A small protein whose surface mixes strands and loops poses an awkward chemical problem: a binder has to bury enough nonpolar surface to hold on, while finding a partner for each polar group it takes away from water. The target here is a DUF951 domain-containing protein from Eubacteriales, possibly just one domain of it, and the binder is a 126-residue nanobody (VHH). All the structures and outcomes that follow come from computation, and none from measurement.

Target sequence: MDVRIDDVLTLKKKHPCGSQAWQVLRIGADFKLRCLGCGHQIMSPRSNIEKNIRKITRDGETFSPTA

Starting nanobody: EVQLQASGGGLVQAGGSLRLSCAASGRTSRLKFMAWFRQAPGKEREFVTAIITAVGTTSYTDSVKGRFTISRDNAKNTVYLEMNSLKPEDTAVYYCATGRFGAISQAQVSENVDYWGQGTQVTVSS

The two are predicted to dock like this:
Amino acid sequence: MDVRIDDVLTLKKKHPCGSQAWQVLRIGADFKLRCLGCGHQIMSPRSNIEKNIRKITRDGETFSPTA
Amino acid sequence: EVQLQASGGGLVQAGGSLRLSCAASGRTSRLKFMAWFRQAPGKEREFVTAIITAVGTTSYTDSVKGRFTISRDNAKNTVYLEMNSLKPEDTAVYYCATGRFGAISQAQVSENVDYWGQGTQVTVSS
């Protein structure tokens, strides 16, 4: 899946703060993500995150990863 | 480099309405949030509201909830602040702000502003 640094990922699951939106800070075997609701950062395996992506927003355009 | 231009300020009677605009120009593609702050004479600058540009999530300081609405036009790289039921205590210079790291809470936004606008004066008379 084509995920890039600075993408905003809308995930299917909510963070405990209530947000579903995450900014991509690093890519690789893991993604480093920043929650847009509270600023908490996580490292998570790429495959786990990719299963959970509902939408990607990049440069003002929003699209589904399965489009 | 990013430039922010705030406009729409003016003099209005209490109970009235104003609409502020903040237009961003330059290298805007990496901006993640837009926010409004205000500063009354003799007071510290305070957070008013913010919006996440990619997804439209908003936050407001308690004193403006239900009266102010932030919205965005991503095609124009512009955000708006609709101010209704204005009170004399809303009198301030209103500044727009933006940044490259996502932020929505008052604390996060205050820590992550990369660019400030010049401000536009709002005066609410009784």

Numbering runs sequentially along each chain, with no antibody scheme applied. Each trial modifies the incumbent, meaning the best design so far, and is compared with it. At the outset that is the starting nanobody, which the model cannot place on the target with confidence.

The first trial puts tyrosine in place of Lys32, in the binder's CDR1, and the result is inferior by the score. A flexible, positively charged side chain gives way to a neutral aromatic ring. Neither version has a reliable pose, so contacts cannot explain the drop. Lysine stays.

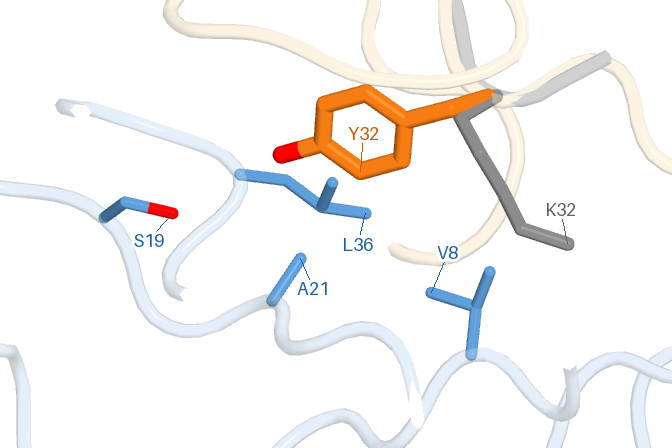
Tyrosine in place of binder Lys32 near target Val8, Ser19, Ala21 and Leu36, with the old binder laid onto the new pose and the old side chain in gray, the new one in orange and target residues in blue. The close-ups each come from a single predicted structure, whose polar contacts are dashed; some don't hold up in repeat predictions, and the text doesn't count them.

Asparagine in place of Lys32 is also inferior by the score. This small amide has neither the charge nor the reach of lysine, but with the placement still uncertain, there is no telling which matters. The mutation is dropped.

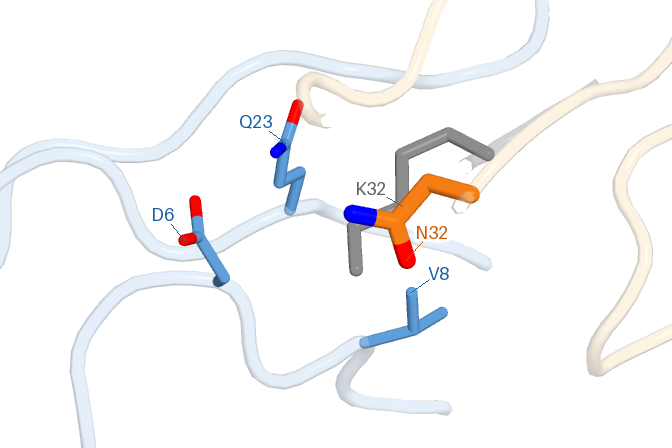
Asparagine in place of binder Lys32, with target Asp6, Val8 and Gln23.

In CDR3, threonine in place of Ile104 leaves the score about level. The variant does have definable contacts, with Thr104 hydrogen bonding to the backbone of target Leu36 and Gly37. A hydroxyl can serve exposed loop backbone as isoleucine's hydrocarbon cannot, yet it brings no overall advantage, and Ile104 remains.

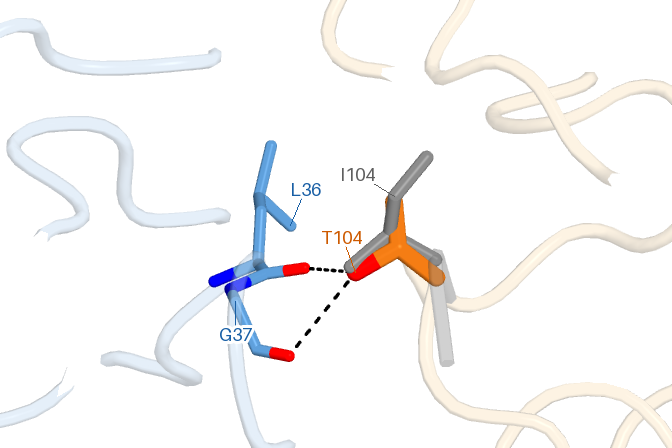
Threonine in place of binder Ile104, with target Leu36 and Gly37.

Tryptophan in place of Phe101, also in CDR3, roughly ties with the incumbent. The indole rests against target Gln23 and Leu25, whereas the phenylalanine has no dependable pose to compare. A larger aromatic surface apparently offers little here, and it is not kept.

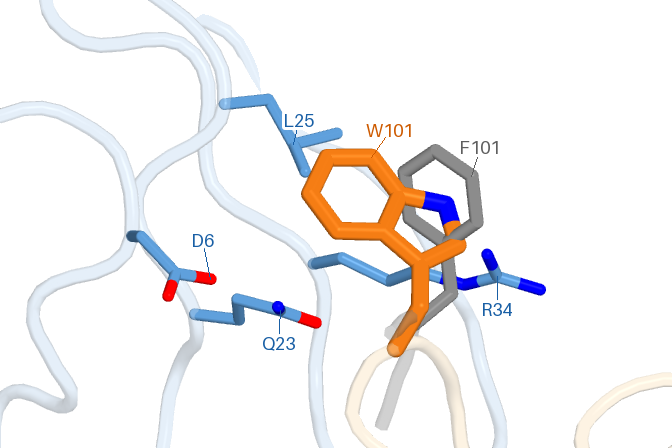
Tryptophan in place of binder Phe101, with target Asp6, Gln23, Leu25 and Arg34.

The next trial combines glycine in place of Ala54, in CDR2, with proline in place of Ile104, and by the score the pair is inferior. Glycine loosens a backbone, while proline restricts it and removes an amide hydrogen. Either could hurt, and with no trustworthy pose before or after, the cause stays open. Both are discarded.

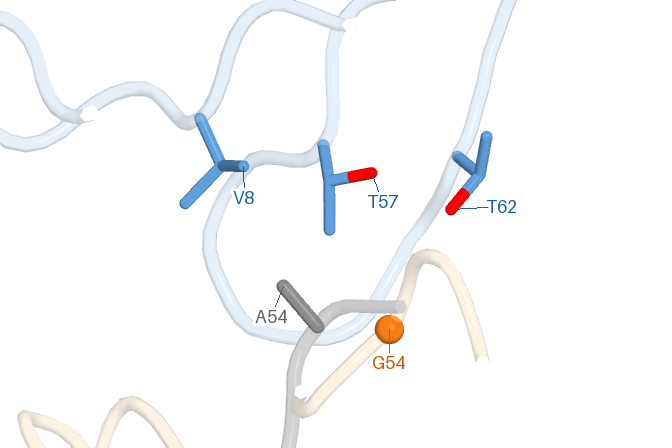
Glycine in place of binder Ala54, with target Val8, Thr57 and Thr62.

With asparagine in place of Phe101, the design is far superior by the score. The nanobody now has a well-defined pose, in which Asn101 hydrogen bonds to Gln23 on a target strand. Amides can both donate and accept hydrogen bonds, which makes them natural partners for one another. Since tryptophan achieves little at the same position, a compact polar group seems to suit this spot better than a ring does. This variant becomes the incumbent.

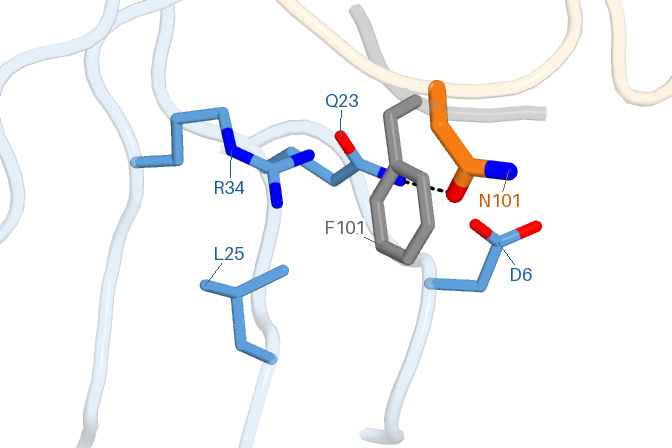
Asparagine in place of binder Phe101, with target Asp6, Gln23, Leu25 and Arg34.

Isoleucine in place of Val55, in CDR2, makes no real difference to the score. Valine already sits against target Thr10 and Ala21, and isoleucine keeps that packing while extending to Gln20. There is room for the extra carbon but no evident reward, so valine stays.

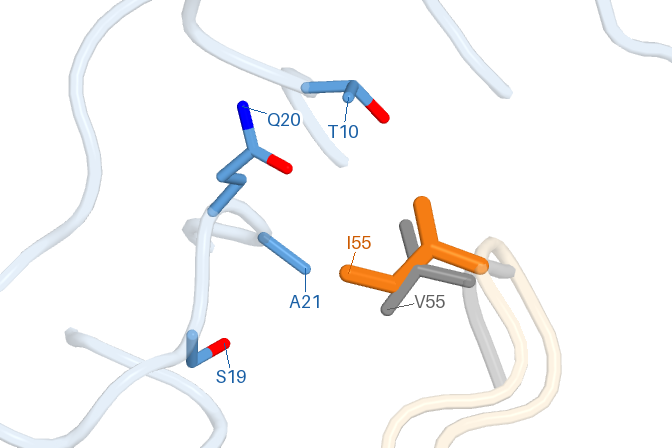
Isoleucine in place of binder Val55, with target Thr10, Ser19, Gln20 and Ala21.

Glutamine in place of Ser29 together with asparagine in place of Lys32, both in CDR1, proves far inferior by the score. In the incumbent, Ser29 lies against target Asp59, while Lys32 forms a salt bridge with target Asp6 and packs on Val8 and Gln23. The double mutant can no longer be placed reliably. Losing the salt bridge is a plausible cause, though this trial cannot separate the mutations. Neither is kept.

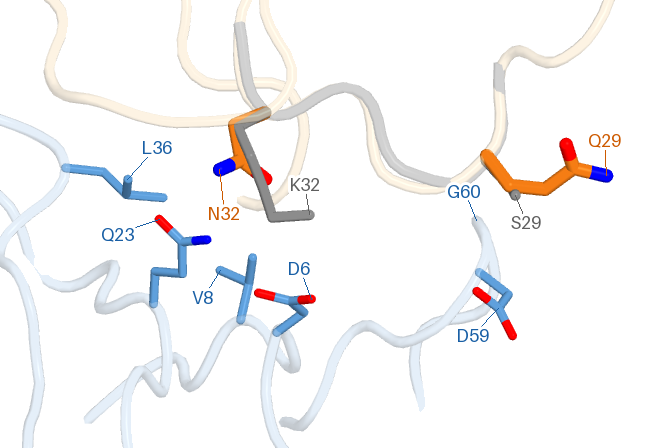
Asparagine in place of binder Lys32 and glutamine in place of Ser29, with target Asp6, Val8, Gln23, Leu36, Asp59 and Gly60.

Glycine in place of Ser29, along with tyrosine in place of Arg100 in CDR3, yields a design that is superior by the score. Position 29 trades its packing on target Asp59 for a main-chain hydrogen bond with Gly60. Tyr100 keeps the hydrogen bond that the backbone of Arg100 makes to target Gln23, and binder Ile104 gains packing on target Gly37. Glycine may help CDR1 settle, or tyrosine may support CDR3 better, but the trial cannot assign the credit. Both mutations carry forward.

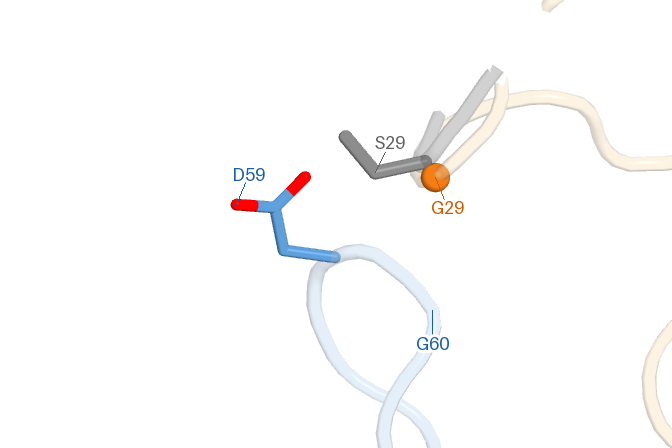
Glycine in place of binder Ser29, with target Asp59 and Gly60.

Glycine in place of Ala54, this time alone, is far inferior by the score. The alanine nestles against Val8 and Thr57 on the target's strands, and without its methyl group the pose becomes uncertain. The likely cost is a gap in close packing, perhaps compounded by a floppier CDR2. Alanine is retained.

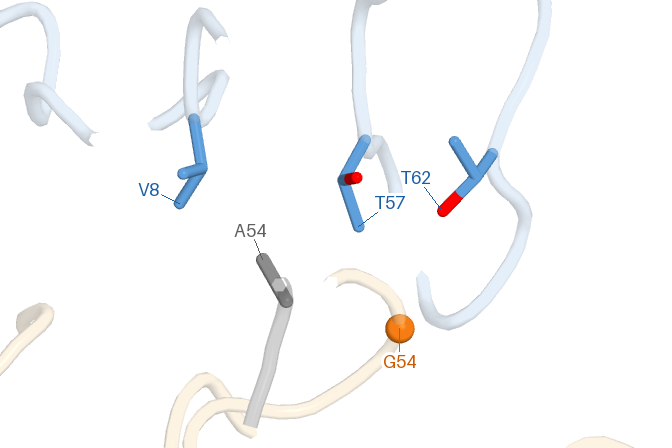
Glycine in place of binder Ala54, with target Val8, Thr57 and Thr62.

Glutamate in place of the binder's own Thr57, in CDR2, comes out superior by the score. Threonine only grazes target Ser19. Glutamate packs against that serine, hydrogen bonds to it and also bonds to the backbone of target Gln20. A carboxylate on a longer arm appears well matched to the hydroxyl and backbone NH this loop can offer. Although binder Ile104 loses its packing on Gly37, the variant takes over as incumbent.

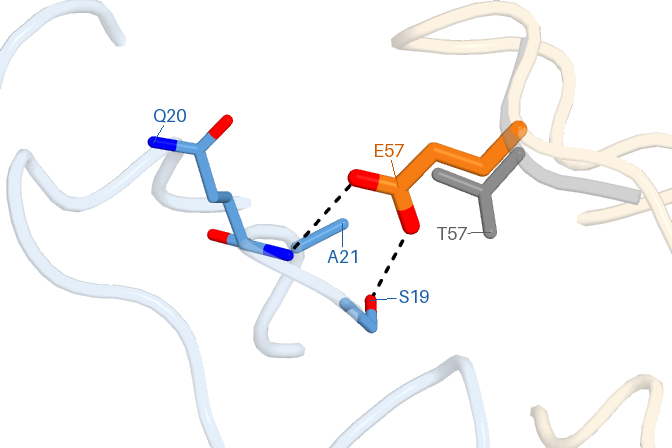
Glutamate in place of binder Thr57, with target Ser19, Gln20 and Ala21.

By the score, asparagine in place of Ile52, in CDR2, is far inferior. Isoleucine packs on target Ala21 and Leu36, which asparagine hardly reaches. Nearby, binder Ala54 loses contact with target Thr57, and Val55 with Ala21. New packing of binder Ala103 on Gly37 and Gln108 on Gly39 fails to compensate. This suggests that Ile52 is a hydrophobic anchor that also seats its neighbours, and it stays.

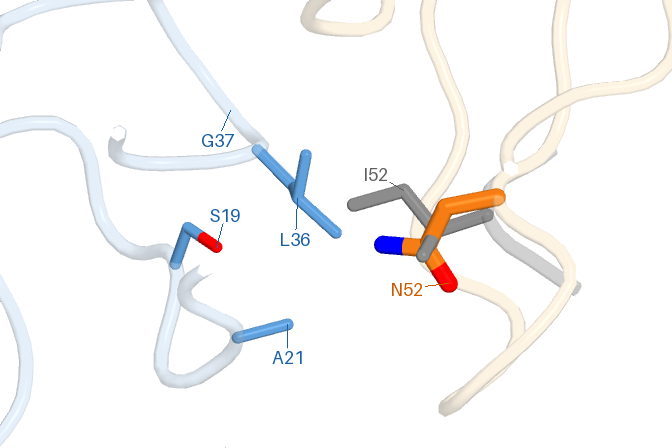
Asparagine in place of binder Ile52, with target Ser19, Ala21, Leu36 and Gly37.

Serine in place of Gly29, a reversion, scores much the same as the incumbent. The main-chain hydrogen bond with target Gly60 survives, and packing on Asp59 returns. That bond therefore does not need glycine, which hints that Tyr100 accounts for the earlier paired gain, although Glu57 has been added since. Gly29 remains.

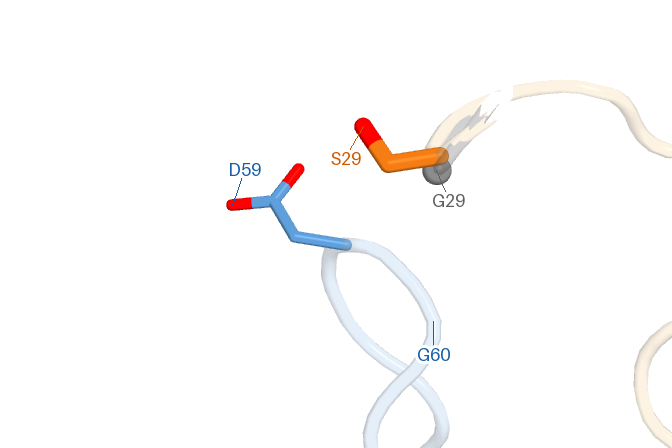
Serine in place of binder Gly29, with target Asp59 and Gly60.

Arginine in place of Ile52 leaves the design far inferior by the score. The snug fit against target Ala21 and Leu36 gives way to no dependable pose at all. With both a small amide and a long cation faring badly, the simplest inference is that this patch needs a nonpolar partner. Isoleucine is kept.

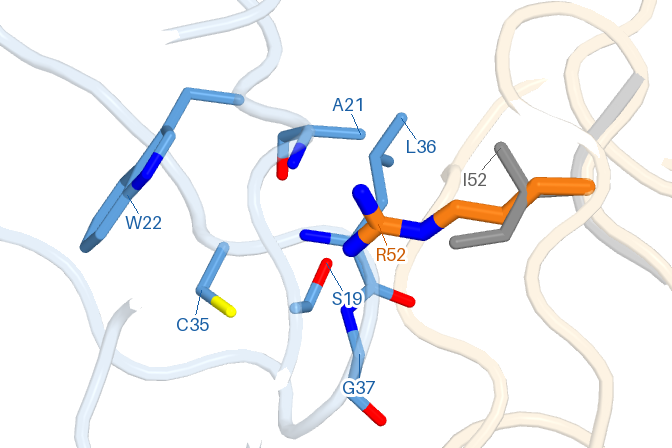
Arginine in place of binder Ile52, with the variant laid onto the earlier design's pose beside target Ser19, Ala21, Trp22, Cys35, Leu36 and Gly37.

Aspartate in place of Glu57 turns out inferior by the score. It makes the same kinds of contact with target Ser19 and the Gln20 backbone. The binder even gains Ile104 packing on Gly37 and a hydrogen bond from Gln108 to the backbone of target Cys38, so the contacts do not explain the decline. The shorter arm may reach the loop with poorer geometry. Glutamate stays.

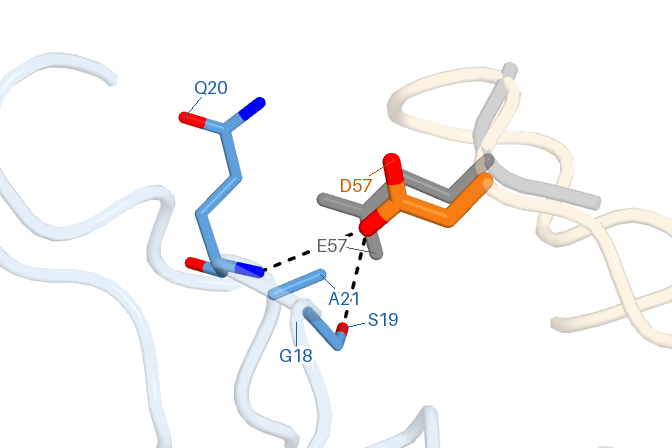
Aspartate in place of binder Glu57, with target Gly18, Ser19, Gln20 and Ala21.

Asparagine in place of Lys32, now alone in a well-placed binder, is far inferior by the score. The salt bridge to target Asp6 disappears, and asparagine merely brushes Val8, Gln23 and Leu36. Binder Tyr100 also loses its backbone hydrogen bond to Gln23. Lysine seems to do double duty, pairing its charged tip with the acid while its hydrocarbon stem lies on the strands. Tyrosine and asparagine both lack that combination, and Lys32 is retained.

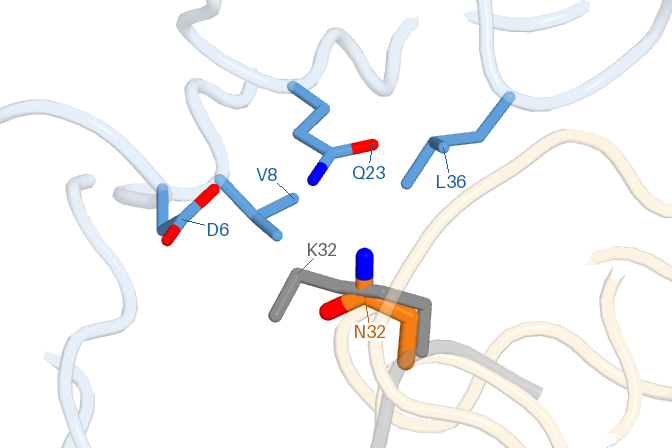
Asparagine in place of binder Lys32, with target Asp6, Val8, Gln23 and Leu36.

Aspartate in place of Ser105, in CDR3, leaves the score essentially unchanged. Both residues bond to target Gly37 main chain to main chain, which probably explains the tolerance. Binder Gln108 adds a hydrogen bond to the Cys38 backbone without clear benefit, and serine stays.

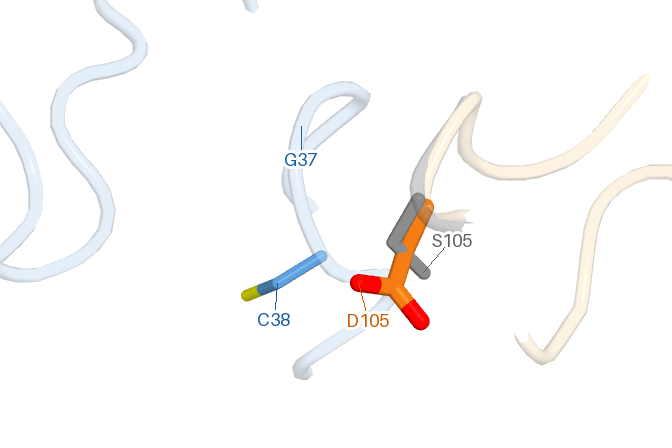
Aspartate in place of binder Ser105, with target Gly37 and Cys38.

The best design overall carries glycine in place of Ser29, glutamate in place of Thr57, tyrosine in place of Arg100 and asparagine in place of Phe101. It is far superior to the start by the score, and its interface is predicted with confidence.

Final nanobody: EVQLQASGGGLVQAGGSLRLSCAASGRTGRLKFMAWFRQAPGKEREFVTAIITAVGETSYTDSVKGRFTISRDNAKNTVYLEMNSLKPEDTAVYYCATGYNGAISQAQVSENVDYWGQGTQVTVSS

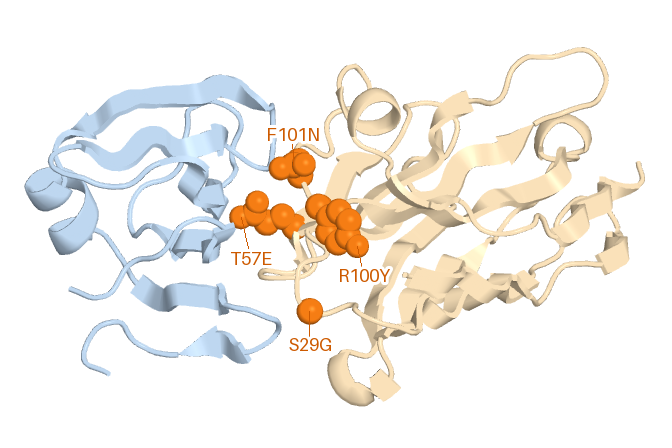
The whole final complex, with the target in pale blue, the binder in pale orange and the side chains that differ from the start as orange spheres.

For this target, the predictions favor a compact nonpolar centre with well-matched polar groups around it. In CDR2, Ile52 covers target Ala21 and Leu36, Ala54 fits against target Val8 and Thr57, and valine or isoleucine at 55 meets Thr10 and Ala21. Binder position 57 does best with glutamate, reaching the loop at target Ser19 and Gln20. In CDR1, the long, positive Lys32 pairs with target Asp6, as does Arg30, whose contribution is untested. In CDR3, a small amide at 101 and the backbone of Tyr100 engage target Gln23, while Ala103 packs on Leu36 and Cys38.

Binder positions 29, 104 and 105 hold target Gly60, Leu36 and Gly37, respectively, through the main chain, and each tolerates at least one alternative side chain. The predictions argue against polar or charged residues at 52, glycine at 54, a shorter acid at 57, aromatic bulk at 101 and giving up the lysine at 32. Extra contacts at the edges do little for predicted binding, and they do not make up for a disturbed centre.